The site considered here, on a DUF937 domain-containing protein, is a largely helical surface that mixes two kinds of chemistry. Aliphatic and aromatic side chains offer nonpolar area to bury, but among them lie glutamines, a histidine and an arginine, which are costly to shield from water without polar partners. The binder that must accommodate both is an antibody Fv. All structures and binding changes below are computed by a structure prediction model, and none is measured.

Target sequence: MGILDTIQSLAGQVGQDSQGDQAKVAGGFIQALTQHPEGIQGILNSFTQNGMAEHVGAWSNGQTAAATPDQIQQGLAGTGLIEKTAEHAGVSPQVVQAALTTVLPMLVQHFAPGGQAAPQSSLGGLATQFLSRFA

Starting design: VH: EVQLVESGGGLVQPGGSLRLSCAASGFDLFLSAMTWVRQAPGKGLEWIGYIIPIINIAYYASWAKSRSTISRDTSKNTVYLQMGSLRAEDMAVYYCARDVGFGYEGLDAWGQGTTVTVSS VL: AIRMTQSPSSFSASTGDRVTITCQASESISNYLSWYQQKPGKAPKLLIYYASSLQSGVPSRFSGSGSGTDFTLTISSLQPEDFATYYCAQTPSIDTFTGVFGGGTKVEIK

The predicted pose of the binder on its target:
């Protein structure tokens, strides 16, 4: 039995594929970010402009602030990142929004500590690896 | 310079648990897959599981998944292995290893290992 | 789960010999196979990845071949420092999410 069969056996049902979707979305989102003119700073700016500064502020300081899929959509409104991520990951925008509730806080915490975006130079290769693994 | 240092080994009782740490330096743990491998005395290498980059998703060998947890703390650049319900066959040297390419380049950096002894 | 079968489990050889170690997967793993060398009391060292790609710093006398289910590690001219145990491993990949090690092959210098 291969590893994919093992994961499907453990998950078993609709909704048990969410870890695979999170991994695909992580890769697709990183790829979309590397192509985005503002990158990670664009995420911080968009959430702030859309009334969600407290979420990104919490994430930037290593604190938990849960976001719903609708809040992800609202926070990234106008960036094109959800649509580009869906295209790269080969999943629906609804799946992207759901997966980003887990993925986005981790990225912001790591790449924008204290609210200041870190350099993006190491992201492109990782996006390719994620997409190759799960596409 | 890439370095991995395991710690947390020692003597444990049957039915007990282990908590091992793997401190990484010279690379960004957040961006790397990290693998735990063990080797019982006089035996071969046995894959336990790994944690993928960015997100906290870990994959385990079938024998390990019911009693093992792999996690990371990127602020400390450290990966952890917790394993419960220990038995004599869990006596081994435990290694952490880096896989930069999700297996594309194999396990290209290894720690020195930490020894776990199980006895009553 | 995939099983990896290495052969032989051990053998003796002389300096200068050509050494061949084989590894067979119970189902196709494409080229997601790596080879490791381990000396007594030391951590393993990566020799070969992607079945045939030589890791940086590894002597060119080491080579890997095969794909699918049948893989071979070759040492073209055995040196005294090559006394060790060798492991093949399926590495996690697009089609699998776990690794599996072969049982190992101990190469003893006569």
């Amino acid at each position: 039995m291969g590893i994919l069969d093992t994961i499907q056996s453990l998950a078993g049902q609709v909704g048990q594929d969410s870890q695979g979707d999170q991994a695909k979305v992580a890769g697709g989102f990183i790829q979309a970010l590397t192509q985005h003119p503002e990158g990670i700073q664009g995420i911080l700016n968009s959430f702030t402009q859309n009334g969600m500064a407290e979420h990104v502020g919490a994430w930037s300081n290593g604190q938990t602030a849960a976001a719903t899929p609708d809040q992800i959509q609202q926070g990234l409104a106008g960036t094109g990142l959800i649509e580009k991520t869906a295209e790269h990951a080969g999943v629906s925008p609804q799946v992207v929004q759901a997966a980003l509730t887990t993925v986005l806080p981790m990225l912001v915490q790591h790449f924008a500590p204290g609210g200041q975006a870190a350099p993006q130079s190491s992201l492109g290769g990782l996006a390719t690896q994620f997409l190759s693994r799960f596409a | 310079e890439v370095q991995l240092v395991e710690s947390g080994g020692g003597l444990v009782q049957p039915g007990g648990s282990l908590r091992l740490s793997c401190a990484a330096s010279g690379f960004d743990l957040f961006l790397s897959a990290m693998t735990w491998v063990r080797q019982a005395p006089g035996k071969g290498l046995e894959w336990i599981g790994y944690i993928i980059p960015i997100i906290n998703i870990a994959y385990y060998a079938s024998w390990a998944k019911s009693r093992s947890t792999i996690s990371r703390d990127t602020s400390k650049n450290t990966v952890y292995l917790q394993m419960g319900s220990l038995r004599a066959e869990d006596m081994a040297v435990y290694y952490c290893a880096r896989d930069v390419g999700f297996g594309y380049e194999g396990l290209d950096a290894w720690g020195q290992g930490t020894t776990v002894t199980v006895s009553s | 789960a995939i099983r990896m079968t290495q052969s032989p489990s051990s053998f003796s050889a002389s300096t200068g010999d050509r050494v061949t170690i084989t590894c067979q997967a119970s189902e196709s793993i494409s080229n997601y196979l790596s080879w490791y060398q381990q000396k007594p009391g030391k951590a393993p060292k990566l020799l070969i990845y992607y079945a045939s790609s030589l890791q940086s710093g590894v002597p060119s006398r080491f080579s890997g071949s095969g794909s699918g289910t049948d893989f071979t590690l070759t040492i073209s001219s055995l040196q005294p420092e090559d006394f060790a145990t060798y492991y093949c491993a399926q590495t996690p990949s697009i089609d699998t999410f776990t690794g599996v090690f072969g049982g190992g092959t101990k190469v003893e210098i006569k």

Residues are numbered sequentially along each chain. Antibody residues are marked heavy or light, and all others belong to the target. The best design at any stage is called the incumbent.

Initially, the heavy chain carries the interface. In CDR-H1, heavy D28 hydrogen-bonds to H110, heavy F30 lies against M106, L107, H110 and F111, and heavy L31 meets L126. CDR-H2, from heavy P53 to I57, covers Q19, Q22, I30, M106, L107 and F130. In CDR-H3, heavy F102 rests on F130 and R133, with a backbone hydrogen bond to the latter.

## Trial 1: light 95

Under light D95S, predicted binding is worse. The aspartate, in CDR-L3, has no lasting contact with the target, and the serine variant cannot be placed with confidence. The edit removes a negative charge, but the contacts do not explain the loss.

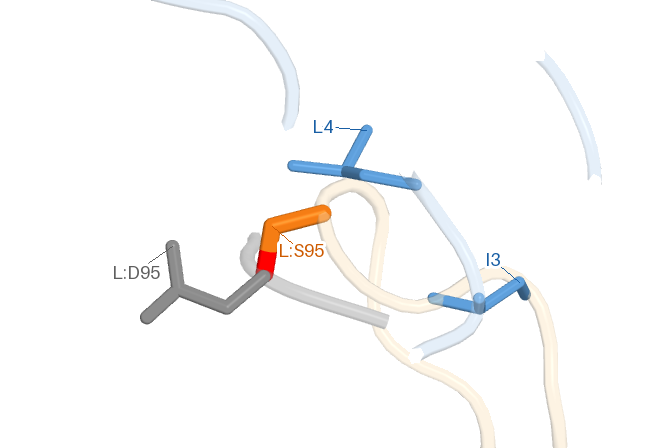
Light D95S is overlaid on the earlier pose near target I3 and L4, with the old side chain gray, the new one orange and target residues blue. These views use one predicted model apiece and draw its polar contacts as dashes; only those that persist from model to model count as bonds in the text.

## Trial 2: heavy 30 and light 97

The predicted outcome of heavy F30Y with light F97K is a loss. The variant has no reliable pose. Tyrosine brings a hydroxyl to the mostly nonpolar patch of M106, L107, H110 and F111, while lysine puts a charge where light F97 made no consistent contact. Either edit could be responsible.

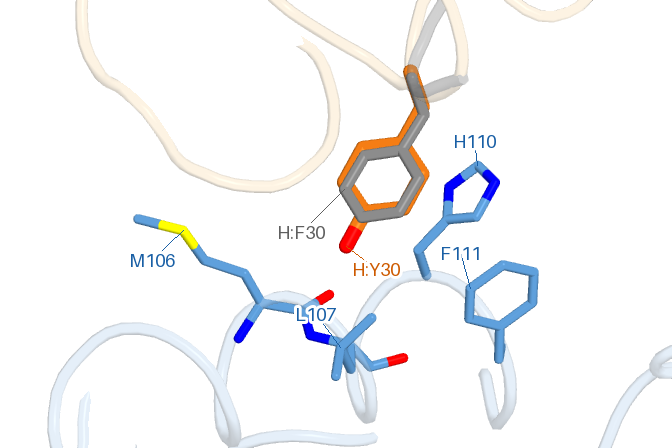
Heavy F30Y is overlaid on the earlier pose beside target M106, L107, H110 and F111.

## Trial 3: heavy 59

For the heavy Y59S variant, predicted affinity falls relative to the incumbent. This CDR-H2 tyrosine has no stable target contact, yet the pose becomes uncertain without it. Its ring may support the neighbouring loops, although the contacts cannot establish this.

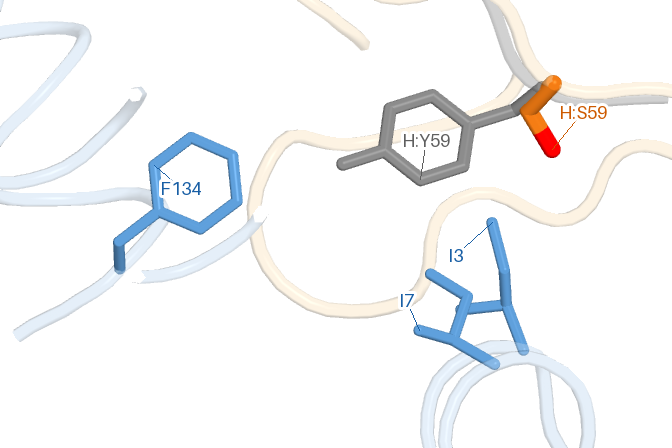
Heavy Y59S is superimposed on the earlier pose with target I3, I7 and F134.

## Trial 4: heavy 101 and 103, light 94

With heavy G101N, heavy G103E and light I94Q, computed binding is up. Light I94 only grazed R133 and F134, whereas the glutamine forms a backbone-to-backbone hydrogen bond with R133 and also bonds to the backbone of A135. In CDR-H3, heavy N101 brushes Q129 as the glycine did, and heavy E103 comes newly into slight contact with Q129 and R133. The pose shifts, bringing heavy I52 onto F134 and taking heavy F102 off F130.

Polar groups plausibly suit the exposed backbone at the target's C-terminus, and replacing glycines may stiffen the loop, but no edit is isolated. All three enter the incumbent.

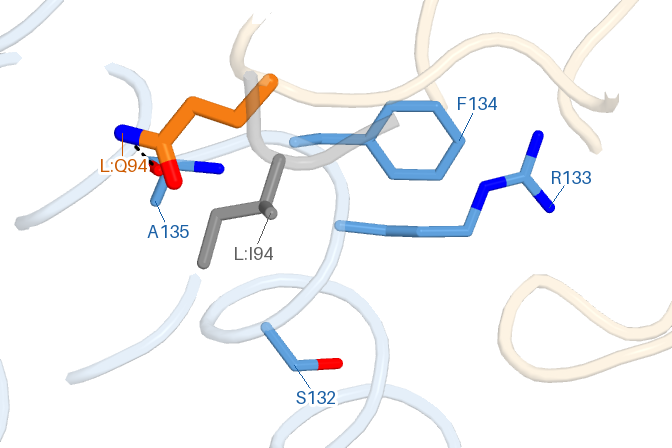
Light I94Q is shown with target S132, R133, F134 and A135.

## Trial 5: heavy 52, 53 and 56

According to the model, heavy I52Y, P53Y and N56F together likely diminish binding greatly. In the incumbent, heavy I52 and P53 both lie against F130 and F134, the proline also reaches L126, and heavy N56 skims M106. No dependable pose emerges with the aromatic replacements. They may crowd a closely fitted surface, and losing proline may reshape CDR-H2.

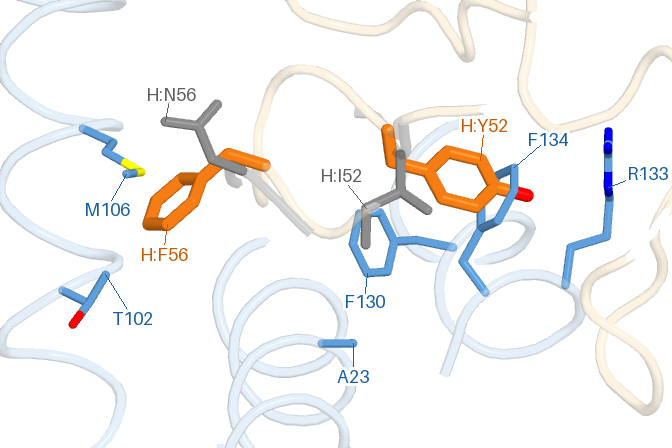
Heavy I52Y and N56F are overlaid on the earlier pose among target A23, T102, M106, F130, R133 and F134.

## Trial 6: heavy 55 and 102

One would expect the variant with heavy I55L and F102M to bind more tightly than the incumbent. Leucine keeps the contact with Q22 but exchanges A23 and M106 for V103. Methionine lies against G125, giving up the phenylalanine's contacts with L126, Q129 and F134 and its backbone bond to R133. Elsewhere, heavy L31 gains F111 and heavy E105 gains R133.

Both edits preserve nonpolar character while changing shape, so the benefit may come from a better overall fit. Their separate shares are unknown, and both are carried forward.

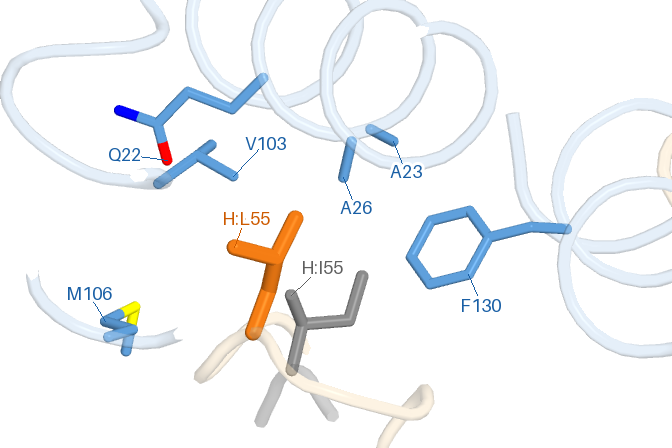
Heavy I55L is shown among target Q22, A23, A26, V103, M106 and F130.

## Trial 7: heavy 100

Under heavy V100P, predicted binding is essentially unaffected. The valine has no persistent target contact, and proline only grazes Q129. Heavy Y50 and the backbone of heavy M102 gain hydrogen bonds to R133, which light F97 also now meets. However, heavy D99 loses its salt bridge to R133, and heavy Y50 and P53 leave F134. These changes appear to cancel, and the incumbent keeps valine.

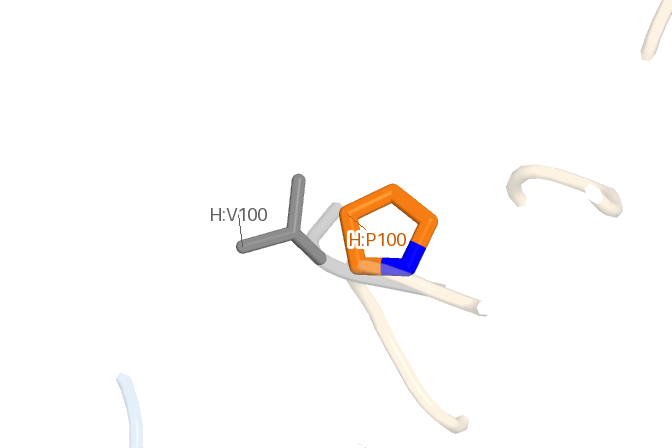
Heavy V100P is shown with no target residue close enough to be drawn.

## Trial 8: heavy 50 and 54

The computed outcome of heavy Y50T with heavy I54L is a large loss. Threonine does not maintain the tyrosine's contact with F134. Leucine retains I30 and F130 but loses L107, and heavy E105 parts from R133 as the pose shifts. Shorter reach at heavy 50 or altered branching at heavy 54 could each loosen the nonpolar packing.

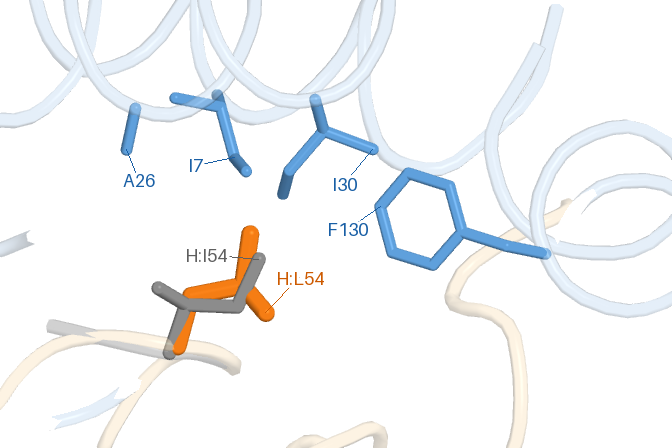
Heavy I54L is shown near target I7, A26, I30 and F130, with the old binder overlaid on the new pose.

## Trial 9: heavy 55 and 104

For the variant with heavy L55I and Y104I, predicted affinity falls sharply. The restored isoleucine returns to A23 and M106, keeping Q22 and losing V103, while heavy I104 lacks the tyrosine's slight contact with R133. In the shifted pose, heavy M102 gains R133 and heavy L31 loses F111. The result is consistent with a preference for leucine at heavy 55, but removal of the CDR-H3 aromatic ring could equally account for it.

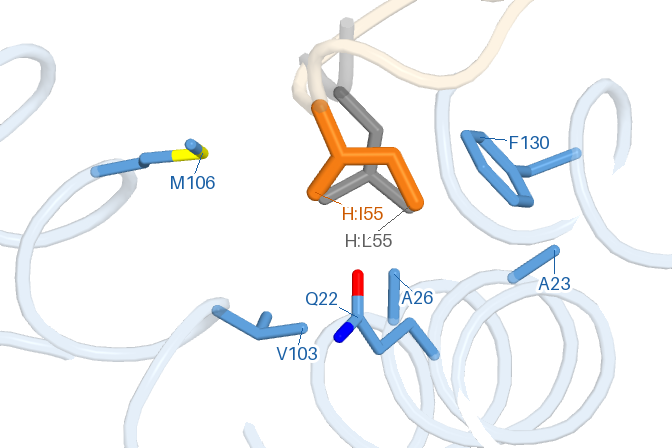
Heavy L55I is shown among target Q22, A23, A26, V103, M106 and F130.

## Trial 10: heavy 55

With heavy L55G, computed binding is far down. Glycine removes the side chain that lay against Q22 and V103, and the model no longer settles on a pose. As the sole edit, it suggests that this position needs nonpolar volume, though added loop flexibility may also contribute.

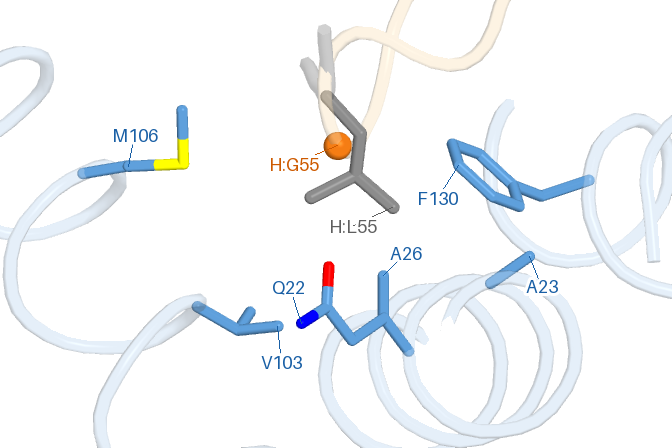
Heavy L55G is overlaid on the earlier pose among target Q22, A23, A26, V103, M106 and F130.

## Trial 11: heavy 33 and 54

The model indicates that heavy A33V with heavy I54M likely weakens binding considerably. The CDR-H1 alanine sits against F134, and the isoleucine against I30, L107 and F130; the variant's placement is uncertain. Valine may be too bulky beside F134, or flexible methionine may fill the hydrophobic pocket less well. The incumbent stands.

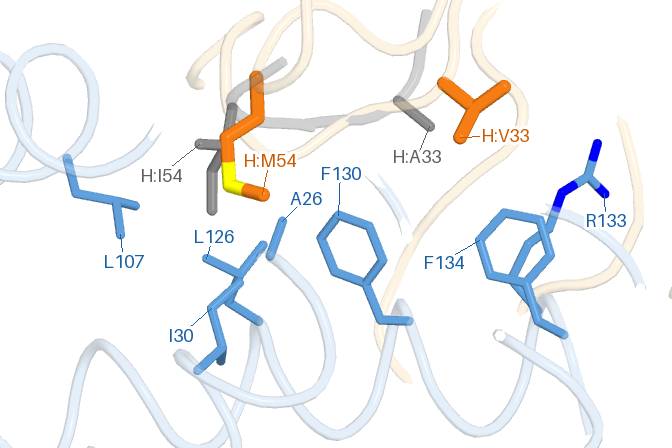
Heavy I54M and A33V are shown with target A26, I30, L107, L126, F130, R133 and F134.

## Trial 12: heavy 57

One would expect the heavy I57S variant to bind much more weakly than the incumbent. Isoleucine rests against Q19, and serine leaves the complex without a trustworthy pose. Although glutamine ends in a polar amide, its methylene groups offer a packing surface, which a small polar residue probably covers poorly.

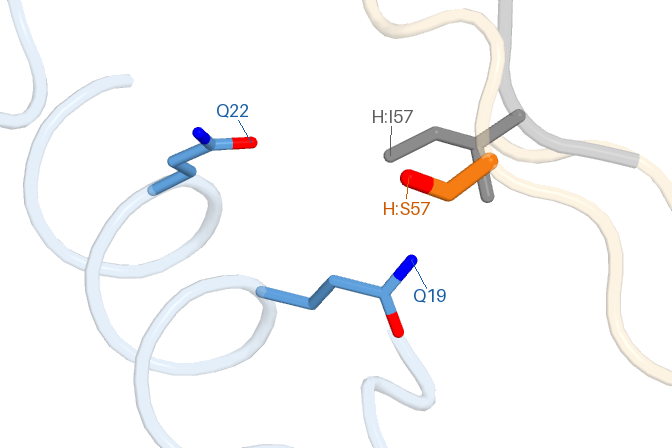
Heavy I57S is shown beside target Q19 and Q22.

## Trial 13: heavy 52 and 59

Under heavy I52L with heavy Y59V, predicted binding is worse. Heavy 52 leaves F130 and F134 for a glancing contact with A23, and valine loses the tyrosine's marginal contacts with Q16 and F134. The pose shifts, separating heavy Y50 and P53 from F134 and heavy E105 from R133. Whichever edit drives it, this withdrawal from the C-terminal residues is a plausible cause of the loss.

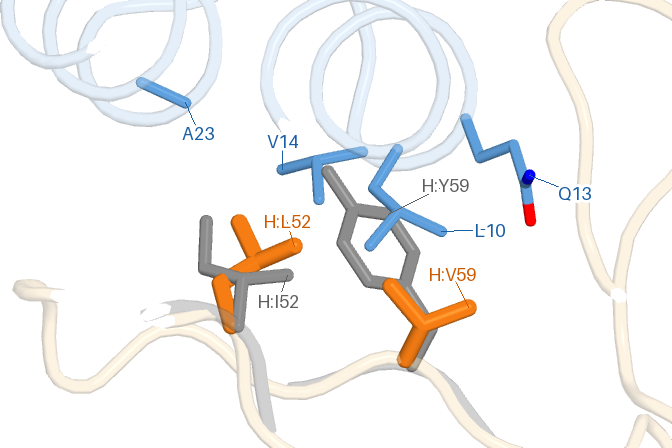
Heavy I52L and Y59V are shown near target L10, Q13, V14 and A23, with the old binder overlaid on the new pose.

## Trial 14: heavy 55

The predicted outcome of heavy L55Y is a severe loss. Where leucine fitted against Q22 and V103, tyrosine yields no well-defined pose. Taken with the glycine result, this suggests a space that needs filling but cannot accept a large, rigid ring bearing a hydroxyl.

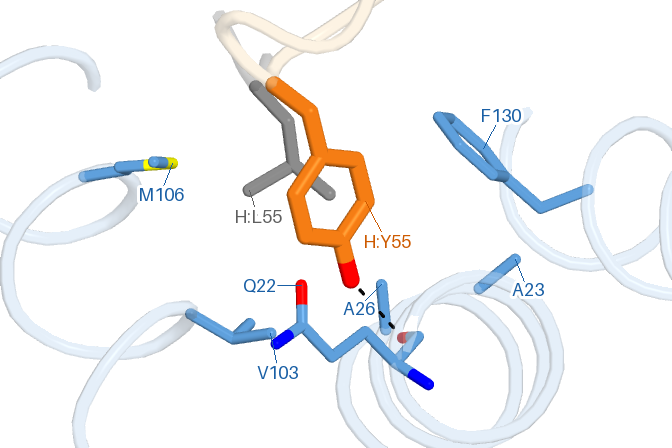
Heavy L55Y is shown among target Q22, A23, A26, V103, M106 and F130.

## Trial 15: heavy 33, 55 and 57

For the variant with heavy A33S, L55T and I57K, modelled affinity falls steeply. Nonpolar side chains that met F134, Q22, V103 and Q19 become polar or charged, and no convincing pose remains. The cost of burying such groups is a reasonable explanation, though it cannot be assigned to one edit.

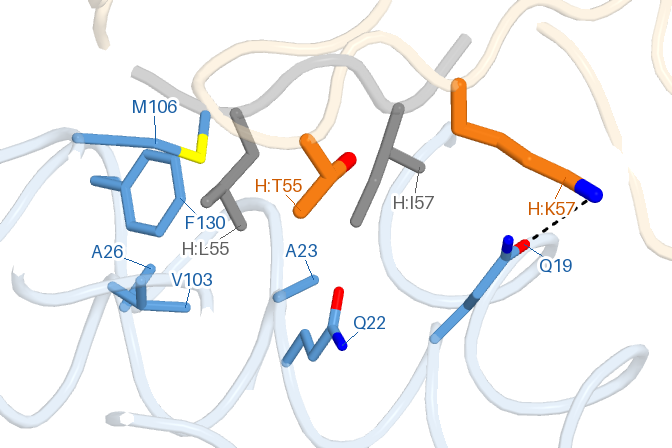
Heavy L55T and I57K are shown with target Q19, Q22, A23, A26, V103, M106 and F130.

## Trial 16: light 97

With light F97L, computed binding is up. The phenylalanine had no sustained target contact, whereas leucine settles against F134. Heavy Y59 also gains F134 as heavy Y50 and P53 leave it, and heavy L31 loses L126. Heavy Y50 and the backbone of heavy M102 now hydrogen-bond to R133.

Those bonds also appeared with heavy V100P, without net benefit, but here the heavy D99 salt bridge survives. The smaller leucine probably lets F134 nestle between the antibody chains while R133 keeps its partners. The edit is retained.

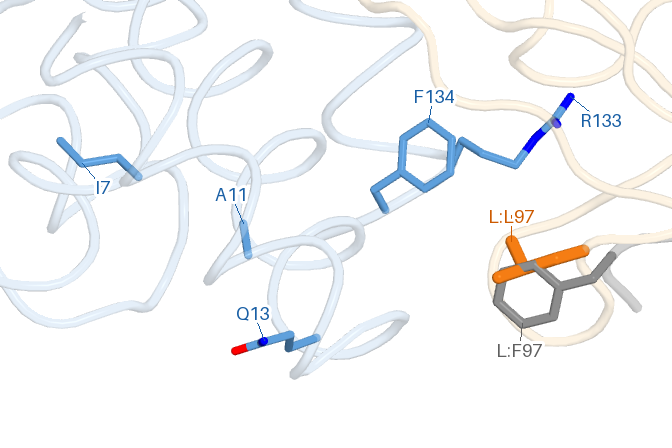
Light F97L is shown with target I7, A11, Q13, R133 and F134.

## The resulting interface

The best design overall carries heavy I55L, G101N, F102M and G103E with light I94Q and F97L. It is predicted to bind far better than the starting design, with moderate confidence in the modelled interface.

Final design: VH: EVQLVESGGGLVQPGGSLRLSCAASGFDLFLSAMTWVRQAPGKGLEWIGYIIPILNIAYYASWAKSRSTISRDTSKNTVYLQMGSLRAEDMAVYYCARDVNMEYEGLDAWGQGTTVTVSS VL: AIRMTQSPSSFSASTGDRVTITCQASESISNYLSWYQQKPGKAPKLLIYYASSLQSGVPSRFSGSGSGTDFTLTISSLQPEDFATYYCAQTPSQDTLTGVFGGGTKVEIK

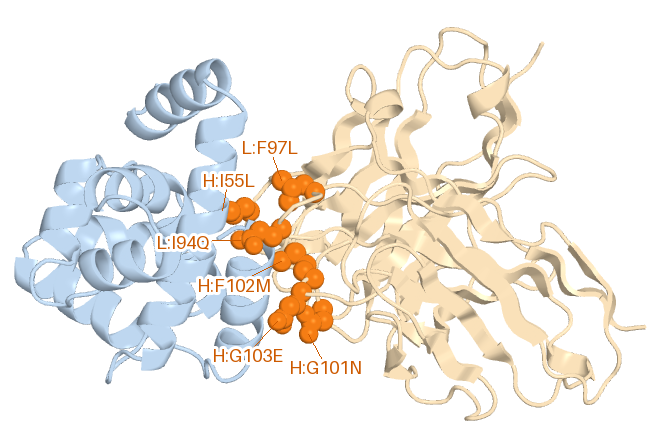
The final complex is shown with the target pale blue, the binder pale orange and side chains that differ from the start as orange spheres.

The predictions favor closely fitted aliphatic side chains across the target's helices: isoleucine at heavy 54 against I30, L107, L126 and F130, leucine at heavy 55 against Q22 and V103, and isoleucine at heavy 57 against Q19. Single edits support heavy 55 and 57, while the evidence for heavy 54 comes from combined edits. Heavy I52 and P53 add cover over F130, and heavy D28, F30 and L31 hold the patch around M106, H110 and F111.

At the C-terminus, the favored arrangement surrounds F134 with heavy I52, Y59 and M102 and light L97. R133 takes a salt bridge from heavy D99 and hydrogen bonds from heavy Y50 and the heavy M102 backbone. Polar residues suit the margin, with heavy N101 and E103 beside Q129 and light Q94 bonded to the backbone of A135.

The predictions disfavor glycine or tyrosine at heavy 55, serine at heavy 57, and several aromatic additions to CDR-H2 at once. They also caution against trimming residues such as heavy Y59 or light D95 merely because a model shows them making little contact with the target.